Designing a minibinder against a MerR family transcriptional regulator

The surface covered by this binder was a pair of helices and the short loop between them, on a MerR family transcriptional regulator from the Terrabacteria group. It offered a strip of leucine, isoleucine and methionine side chains, broken by alanine and glycine and bordered by charged residues.

Target sequence, possibly a single domain of the protein: MGLFNKGEDVPRYVISVAARLVGTTPHKLRAYERAGLISPARTEGNIRLYSDRDIQRLRRINALTQRGVNLAGVKLILEMEEKRGGR

Starting binder, 82 residues: SPEEAAELRGSAEGFRRSVRQLAERAAPSMSPEEARRVREGSRRPDSESIIRIIAAAGRSPGINLDPHLRALREPLERLRRQ

Here is the predicted structure of the unmutated complex.
């Protein structure tokens, strides 16, 4: 059963819950989206829903910003990391 | 293929050159420990080295990061297209 678990991509969390799980604010999550760093799913009512995979990515983004990296730099770093591990 | 390998080496060299240039611009904002880590990583720059350099450059008054990030991204995008 766990061999083909695709649940990490299921949209689950509204922005307030996602922000709590990441340890940041909804304002920052919206800023990350505007910067092109994350693209959460949307309901028909245009409500953002984040998956578990989105939370993992957001935690990495948030950690980089806490180290003083601006969002353009975060984008570069994530692209570099995806090249190395994005097989 | 030998052509593909040569293109990858050229893009990697361009990326390393851009990393060194940004590190030199950010050097006044680096502690001796940060500068040492960046020098040690300059042979094969990794995410951690790049993170340190970009963060240091962000603390430095007068550095406009935008052209430096563009210069880093161009060779990285060529590597990614491979």
């Amino acid at each position: 059963m766990g061999l083909f678990n695709k649940g990490e991509d299921v949209p689950r969390y509204v922005i307030s819950v996602a922000a709590r799980l990441v340890g940041t604010t909804p304002h920052k999550l919206r800023a990350y989206e505007r910067a092109g760093l994350i693209s959460p799913a949307r309901t028909e009512g245009n409500i953002r829903l984040y998956s578990d995979r989105d939370i993992q990515r957001l935690r990495r983004i948030n950690a980089l910003t806490q180290r003083g990296v601006n969002l353009a730099g975060v984008k570069l770093i994530l692209e570099m990391e995806e090249k190395r591990g994005g097989r | 293929s030998p052509e593909e390998a040569a293109e990858l080496r050229g893009s990697a060299e361009g990326f390393r050159r851009s990393v060194r240039q940004l590190a030199e611009r950010a050097a006044p904002s680096m502690s001796p420990e940060e500068a040492r880590r960046v020098r040690e990583g300059s042979r094969r720059p990794d995410s951690e080295s790049i993170i340190r350099i970009i963060a240091a450059a962000g603390r430095s008054p007068g550095i406009n990061l935008d052209p430096h990030l563009r210069a880093l991204r161009e060779p990285l995008e060529r590597l990614r297209r491979q």

All structures here were predicted, and every change in binding reflects a model's assessment of the interface rather than a measurement. Each trial introduced mutations into the best design so far, called the parent, and was compared with it.

Trial 1. I54V shortened an isoleucine in the binder's third helix that rested against the target's Ile77. The variant was predicted to bind far worse, and the parent was kept. The model could no longer place the binder with confidence. Valine keeps the branched shape but has one carbon fewer, so the longer reach was probably needed to fill this hydrophobic contact.

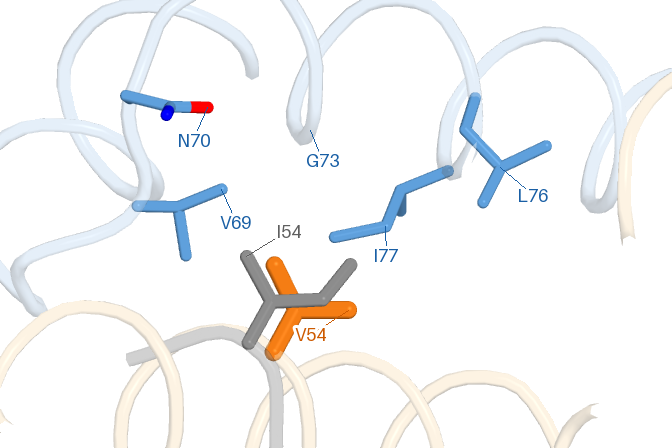
I54V beside the target's Val69, Gly73, Leu76 and Ile77, with the old side chain in gray, the new one in orange and target residues in blue. Throughout, dashed lines are the polar contacts of just the one model drawn; the text goes by what most predictions agree on, which may be fewer bonds.

Trial 2. I50F+Q82Y introduced aromatic rings at two binder positions. Ile50, in the third helix, lay against the target's Met80, while Gln82, at the end of the chain, had no lasting contact. The pair ranked far worse and was dropped. No reliable binding arrangement emerged. Crowding by the phenylalanine seemed the likelier cause, although the tyrosine's part could not be separated.

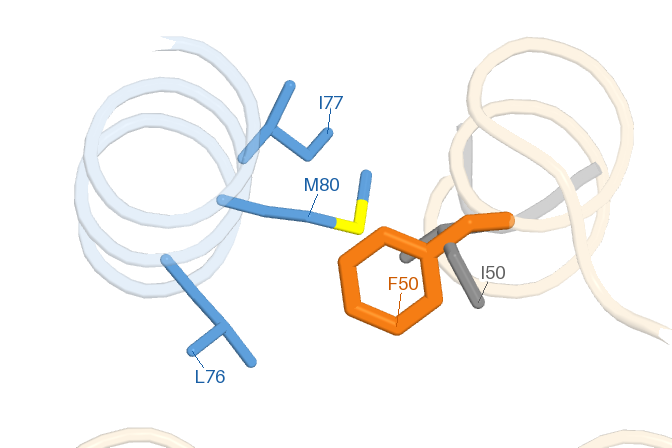
I50F near the target's Leu76, Ile77 and Met80.

Trial 3. L72I moved the branch point of a side chain in the binder's fourth helix that touched the target's Leu76. This mutation was predicted to stabilize the complex, and the variant became the parent. Ile72 still met Leu76, and the binder's Ile50 gained a contact with the target's Ile77. Since leucine and isoleucine are the same size, the benefit probably came from shape, which may have seated the binder more snugly.

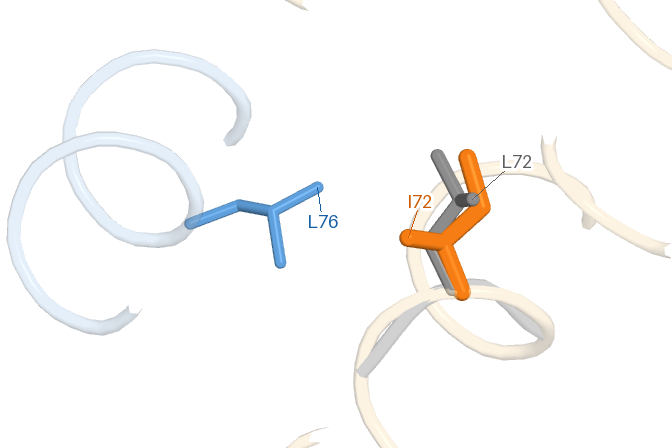
L72I next to the target's Leu76.

Trial 4. Q21R+I72L placed arginine at a site in the binder's first helix that made no regular contact, and returned Ile72, which lay on the target's Leu76, to leucine. The variant came out far behind in the prediction, so Ile72 stayed. Arg21 formed no lasting contact, and Leu72 still touched Leu76. The direction agreed with trial 3, but the contacts did not explain so large a drop, and the arginine may have contributed.

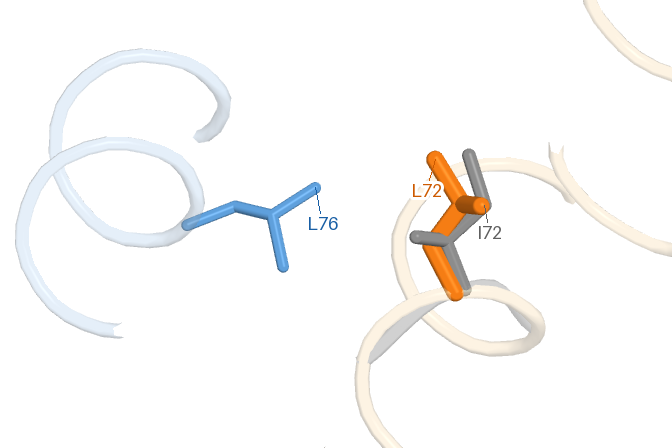
I72L alongside the target's Leu76.

Trial 5. D46N removed a negative charge from the loop just before the binder's third helix, where Asp46 only grazed the target's Met80. It was expected to hurt greatly and was not kept. The binder's position became uncertain, which so faint a contact could hardly explain. Aspartate often caps the start of a helix, so one possibility is that it held the binder's own structure in shape.

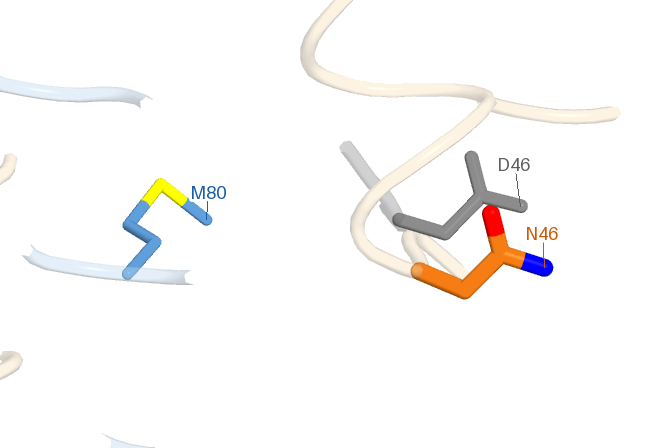
D46N near the target's Met80.

Trial 6. L69F enlarged a leucine in the binder's fourth helix that sat over the target's Ala72 and Gly73. The prediction put this variant far behind the parent, which was retained. The model found no convincing way to dock it. Alanine and glycine leave a shallow, nonpolar patch on a helix, and a rigid ring may have fitted there less well than leucine.

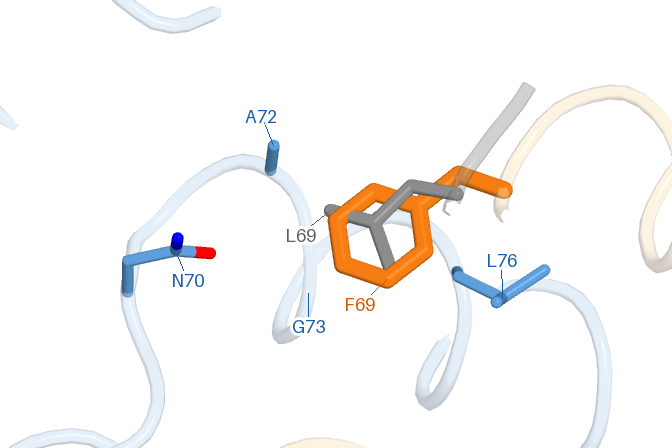
L69F facing the target's Asn70, Ala72, Gly73 and Leu76.

Trial 7. R73E reversed the charge of an arginine in the binder's fourth helix that formed a salt bridge with the target's Glu79. The mutation was predicted to destabilize the complex severely and was discarded. No dependable model of the complex remained. Glutamate would have replaced attraction with repulsion, close to where the binder's Glu77 already faced the same target carboxylate.

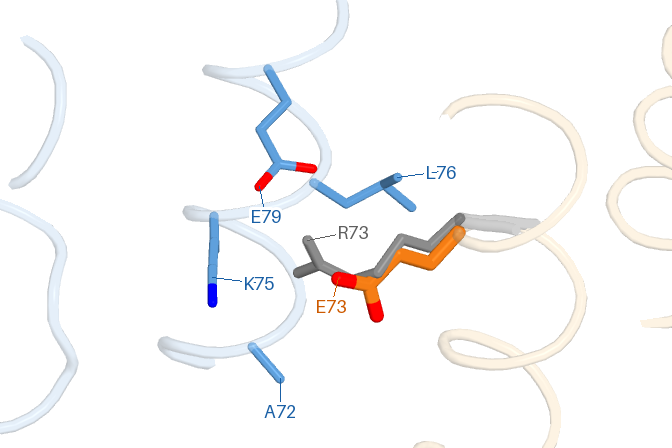
R73E among the target's Ala72, Lys75, Leu76 and Glu79.

Trial 8. R44E+E48R exchanged two charges on the binder. Arg44, in a loop, had no consistent partner on the target, whereas Glu48, in the third helix, made a salt bridge with the target's Arg67. The exchange ranked far worse, leaving the parent in place. The variant could not be docked reliably. Net charge was unchanged, so placement probably mattered: Arg48 would have confronted another arginine. An effect of R44E could not be excluded.

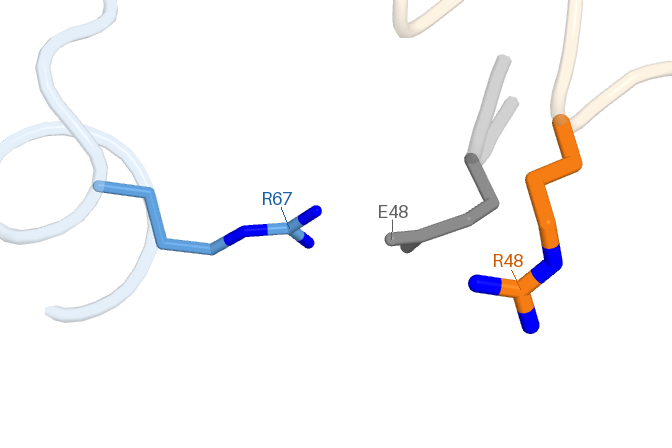
E48R opposite the target's Arg67.

Trial 9. A12Q+L69D changed Ala12, a residue of the binder's first helix without a regular contact, and Leu69, which covered the target's Ala72 and Gly73. Predicted binding was far worse, and neither mutation was kept. The binder settled in a different position, with neither new residue engaging the target. Its Ser47 lost contact with the target's Glu81, and its Ile50 with Ile77. Burying aspartate against a nonpolar patch is costly, which made L69D the more plausible cause.

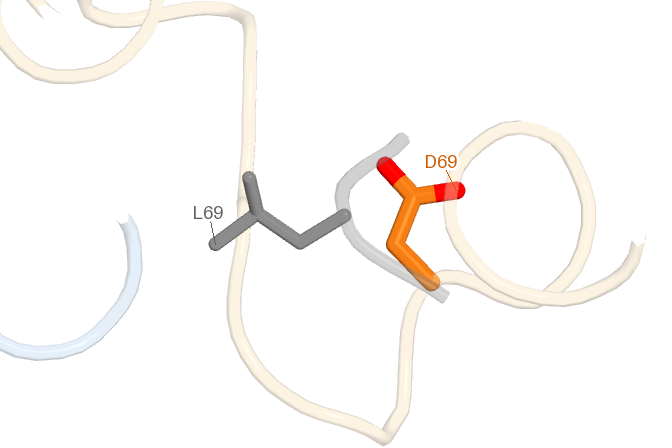
L69D, with the parent overlaid on the variant's pose and no target residue near enough to be drawn.

Trial 10. L69H+L79Q made two leucines of the binder's fourth helix more polar. Leu69 lay over the target's Ala72 and Gly73, and Leu79 brushed Gly86 and Arg87 at the target's tail. This pair also ranked far worse and was set aside. The binder moved, neither new side chain found a stable partner, and the contacts from its Ser47 to the target's Glu81 and its Ile50 to Ile77 disappeared. Histidine probably suited the nonpolar patch poorly, though L79Q may have shared the blame.

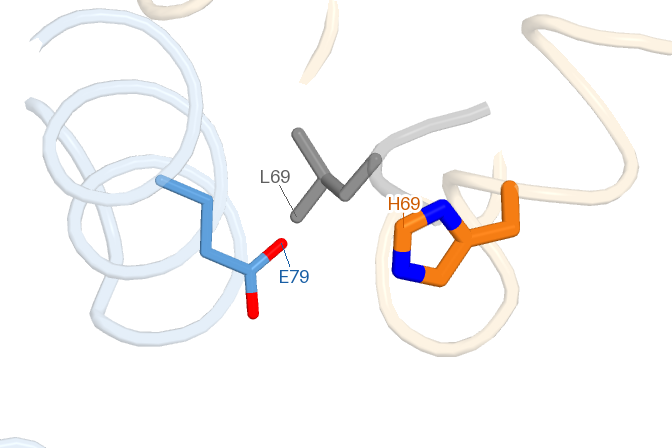
L69H, with the parent overlaid on the variant's pose and the target's Glu79 drawn.

Trial 11. A55R put a long, charged side chain in the binder's third helix, where Ala55 lightly touched the target's Arg67, Gly68 and Val69. It was predicted to destabilize the complex greatly, and alanine was retained. The model gave no trustworthy placement. There was probably little room so close to the target's loop, and the nearby Arg67 would have repelled another positive charge.

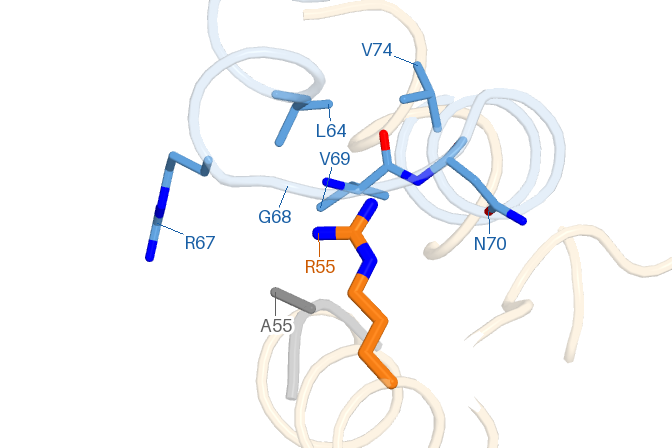
A55R near the target's Leu64, Arg67, Gly68 and Val69, with the variant superimposed on the parent's pose.

Trial 12. S47A removed the hydroxyl from Ser47, at the start of the binder's third helix, which lay against the target's Glu81 and formed a hydrogen bond with it. The variant was predicted to bind far worse and went no further. Its docking was uncertain. A small polar side chain may have suited this spot beside a carboxylate, or helped organize the beginning of the binder's helix.

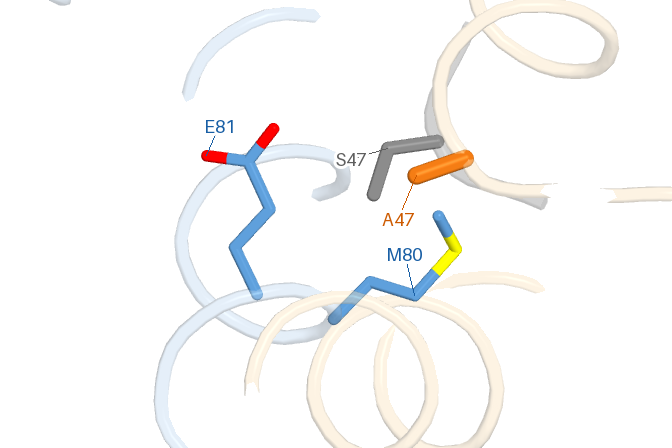
S47A near the target's Met80 and Glu81, with the variant superimposed on the parent's pose.

Trial 13. I51F enlarged an isoleucine in the binder's third helix that nestled among the target's Leu64, Arg67 and Ile77. The change was expected to hurt badly, so the parent stood. No well-defined complex was predicted. Isoleucine already reached both target helices, and the space between them was probably too tight for a phenyl ring.

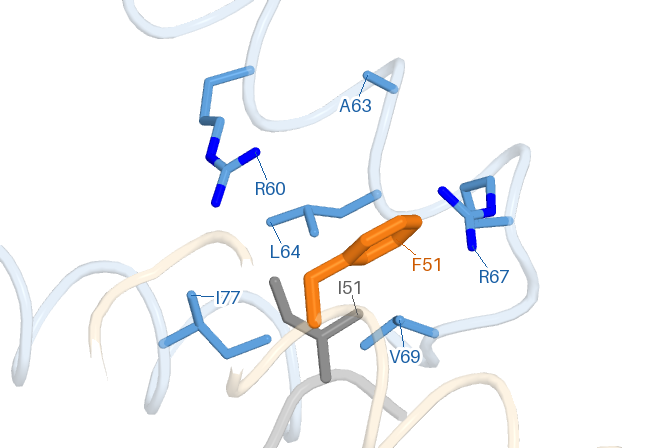
I51F among the target's Arg60, Leu64, Arg67 and Ile77.

Trial 14. I50V trimmed the binder's Ile50, which now touched both Ile77 and Met80 of the target. The variant came out ahead in the prediction and became the parent. Val50 kept both contacts, suggesting that a smaller side chain fitted more comfortably, in keeping with the suspected crowding in trial 2. The hydrogen bond from the binder's Ser47 to the target's Glu81 was lost, so that bond alone seemed unlikely to explain trial 12.

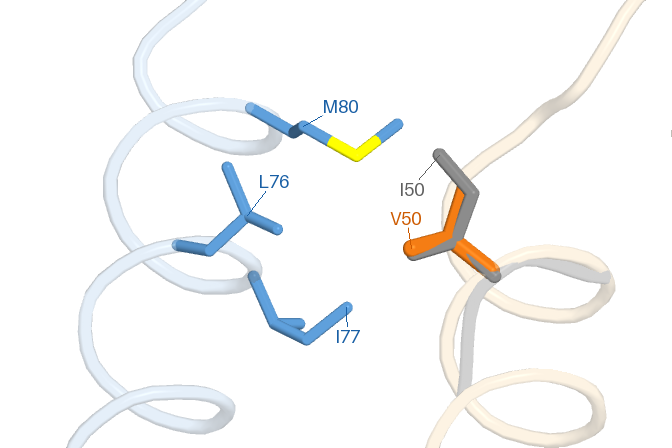
I50V beside the target's Leu76, Ile77 and Met80.

Trial 15. L69E+L76S replaced two leucines in the binder's fourth helix. Leu69 covered the target's Ala72 and Gly73, and the binder's Leu76 lay against the target's Glu79 and Met80. Together the mutations ranked far worse, and both leucines stayed. The model could not settle on a bound arrangement. The variant probably lost hydrophobic packing at both sites, but their shares could not be told apart.

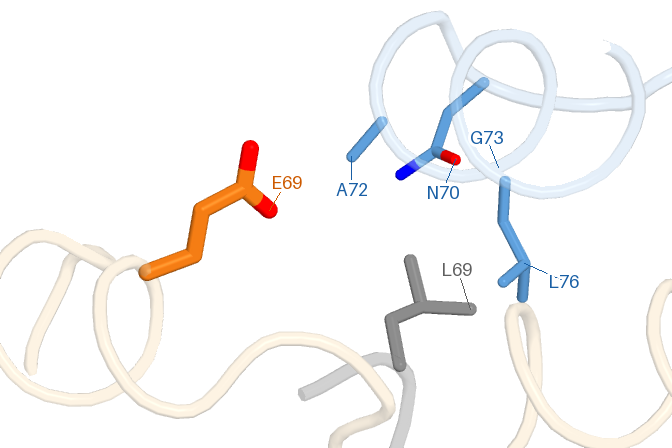
L69E near the target's Asn70, Ala72, Gly73 and Leu76, with the variant superimposed on the parent's pose.

Trial 16. R52K+P67S altered Arg52, in the binder's third helix, whose positive charge sat close to the target's Arg67, and Pro67, in the fourth helix, which had no regular target contact. The combination was predicted to bind better, and both mutations were carried forward. Lys52 only skimmed Arg67, and Ser67 made no lasting contact. Lysine may have eased the repulsion by holding its charge farther away, or removing proline may have relaxed the helix. Neither was tested alone.

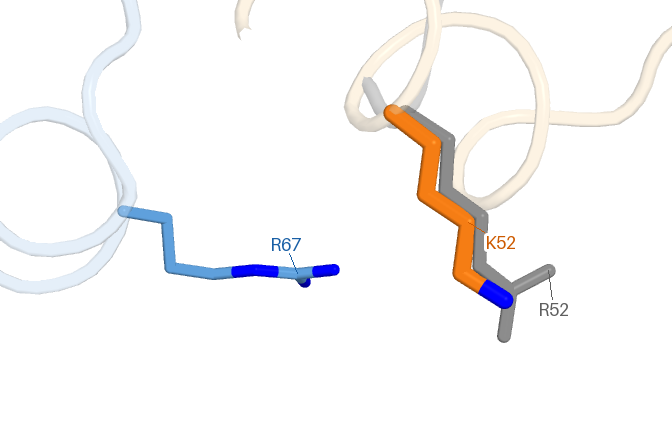
R52K near the target's Arg67.

Trial 17. E48K reversed the charge of the binder's Glu48, the salt bridge partner of the target's Arg67. It was predicted to destabilize the complex sharply, and the parent was kept. Lys48 found no partner. The binder's Ile51 also lost touch with Arg67, and its Arg80 lost a hydrogen bond to the backbone of the target's Glu79. This single mutation supported the inference from trial 8 that position 48 favored a negative charge.

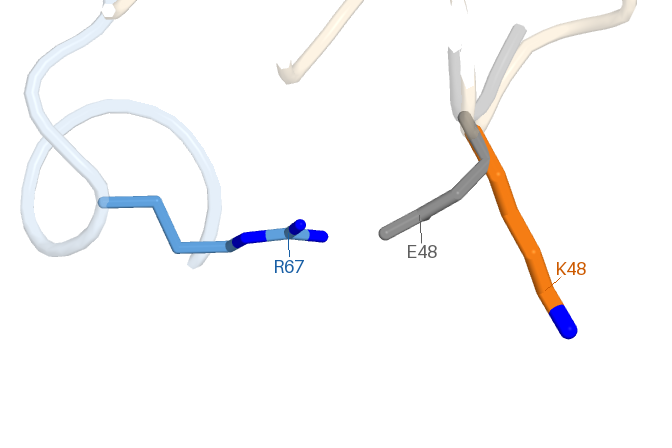
E48K opposite the target's Arg67.

The best design overall came from trial 16 and carried I50V+R52K+P67S+L72I. It ranked far better than the starting binder, and its interface was predicted with confidence.

Final sequence: SPEEAAELRGSAEGFRRSVRQLAERAAPSMSPEEARRVREGSRRPDSESVIKIIAAAGRSPGINLDSHLRAIREPLERLRRQ

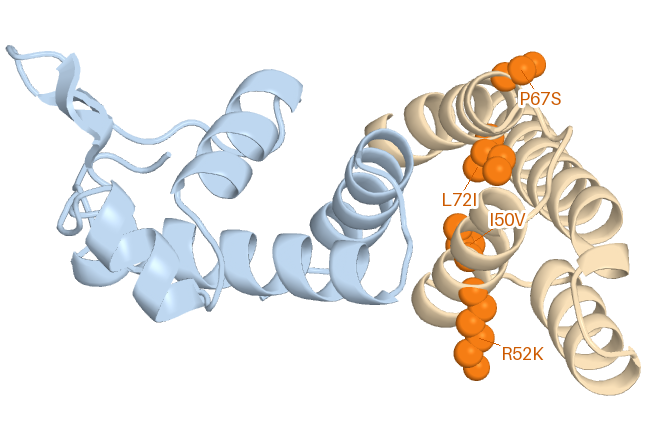
The whole final complex, with the target in pale blue, the binder in pale orange and the side chains that differ from the start as orange spheres.

For this target, the predictions favored closely fitted aliphatic side chains on the binder's third and fourth helices. Val50 met the target's Ile77 and Met80, Ile51 lay among Leu64, Arg67 and Ile77, and Ile54 ended up against Gly73. The binder's Leu69 covered the target's Ala72 and Gly73, its Ile72 met Leu76, and its Leu76 lay on Glu79 and Met80, with its Phe15 also reaching Met80. Size preferences were local: valine ranked above isoleucine at position 50 but far below it at 54.

Around that core, the predictions favored glutamate at binder position 48, paired with the target's Arg67, along with aspartate at 46, serine at 47 and a small residue at 55. Arginine was preferred to glutamate at 73, although in the final model it lay against the target's Leu76, and the salt bridge on that acidic edge joined the binder's Arg80 to the target's Glu82. The predictions argued against aromatic rings at binder positions 51 and 69, and probably 50, and against positive charge at 48 or 55. Polar residues at 69 also looked unfavorable, though each was tried only alongside another mutation.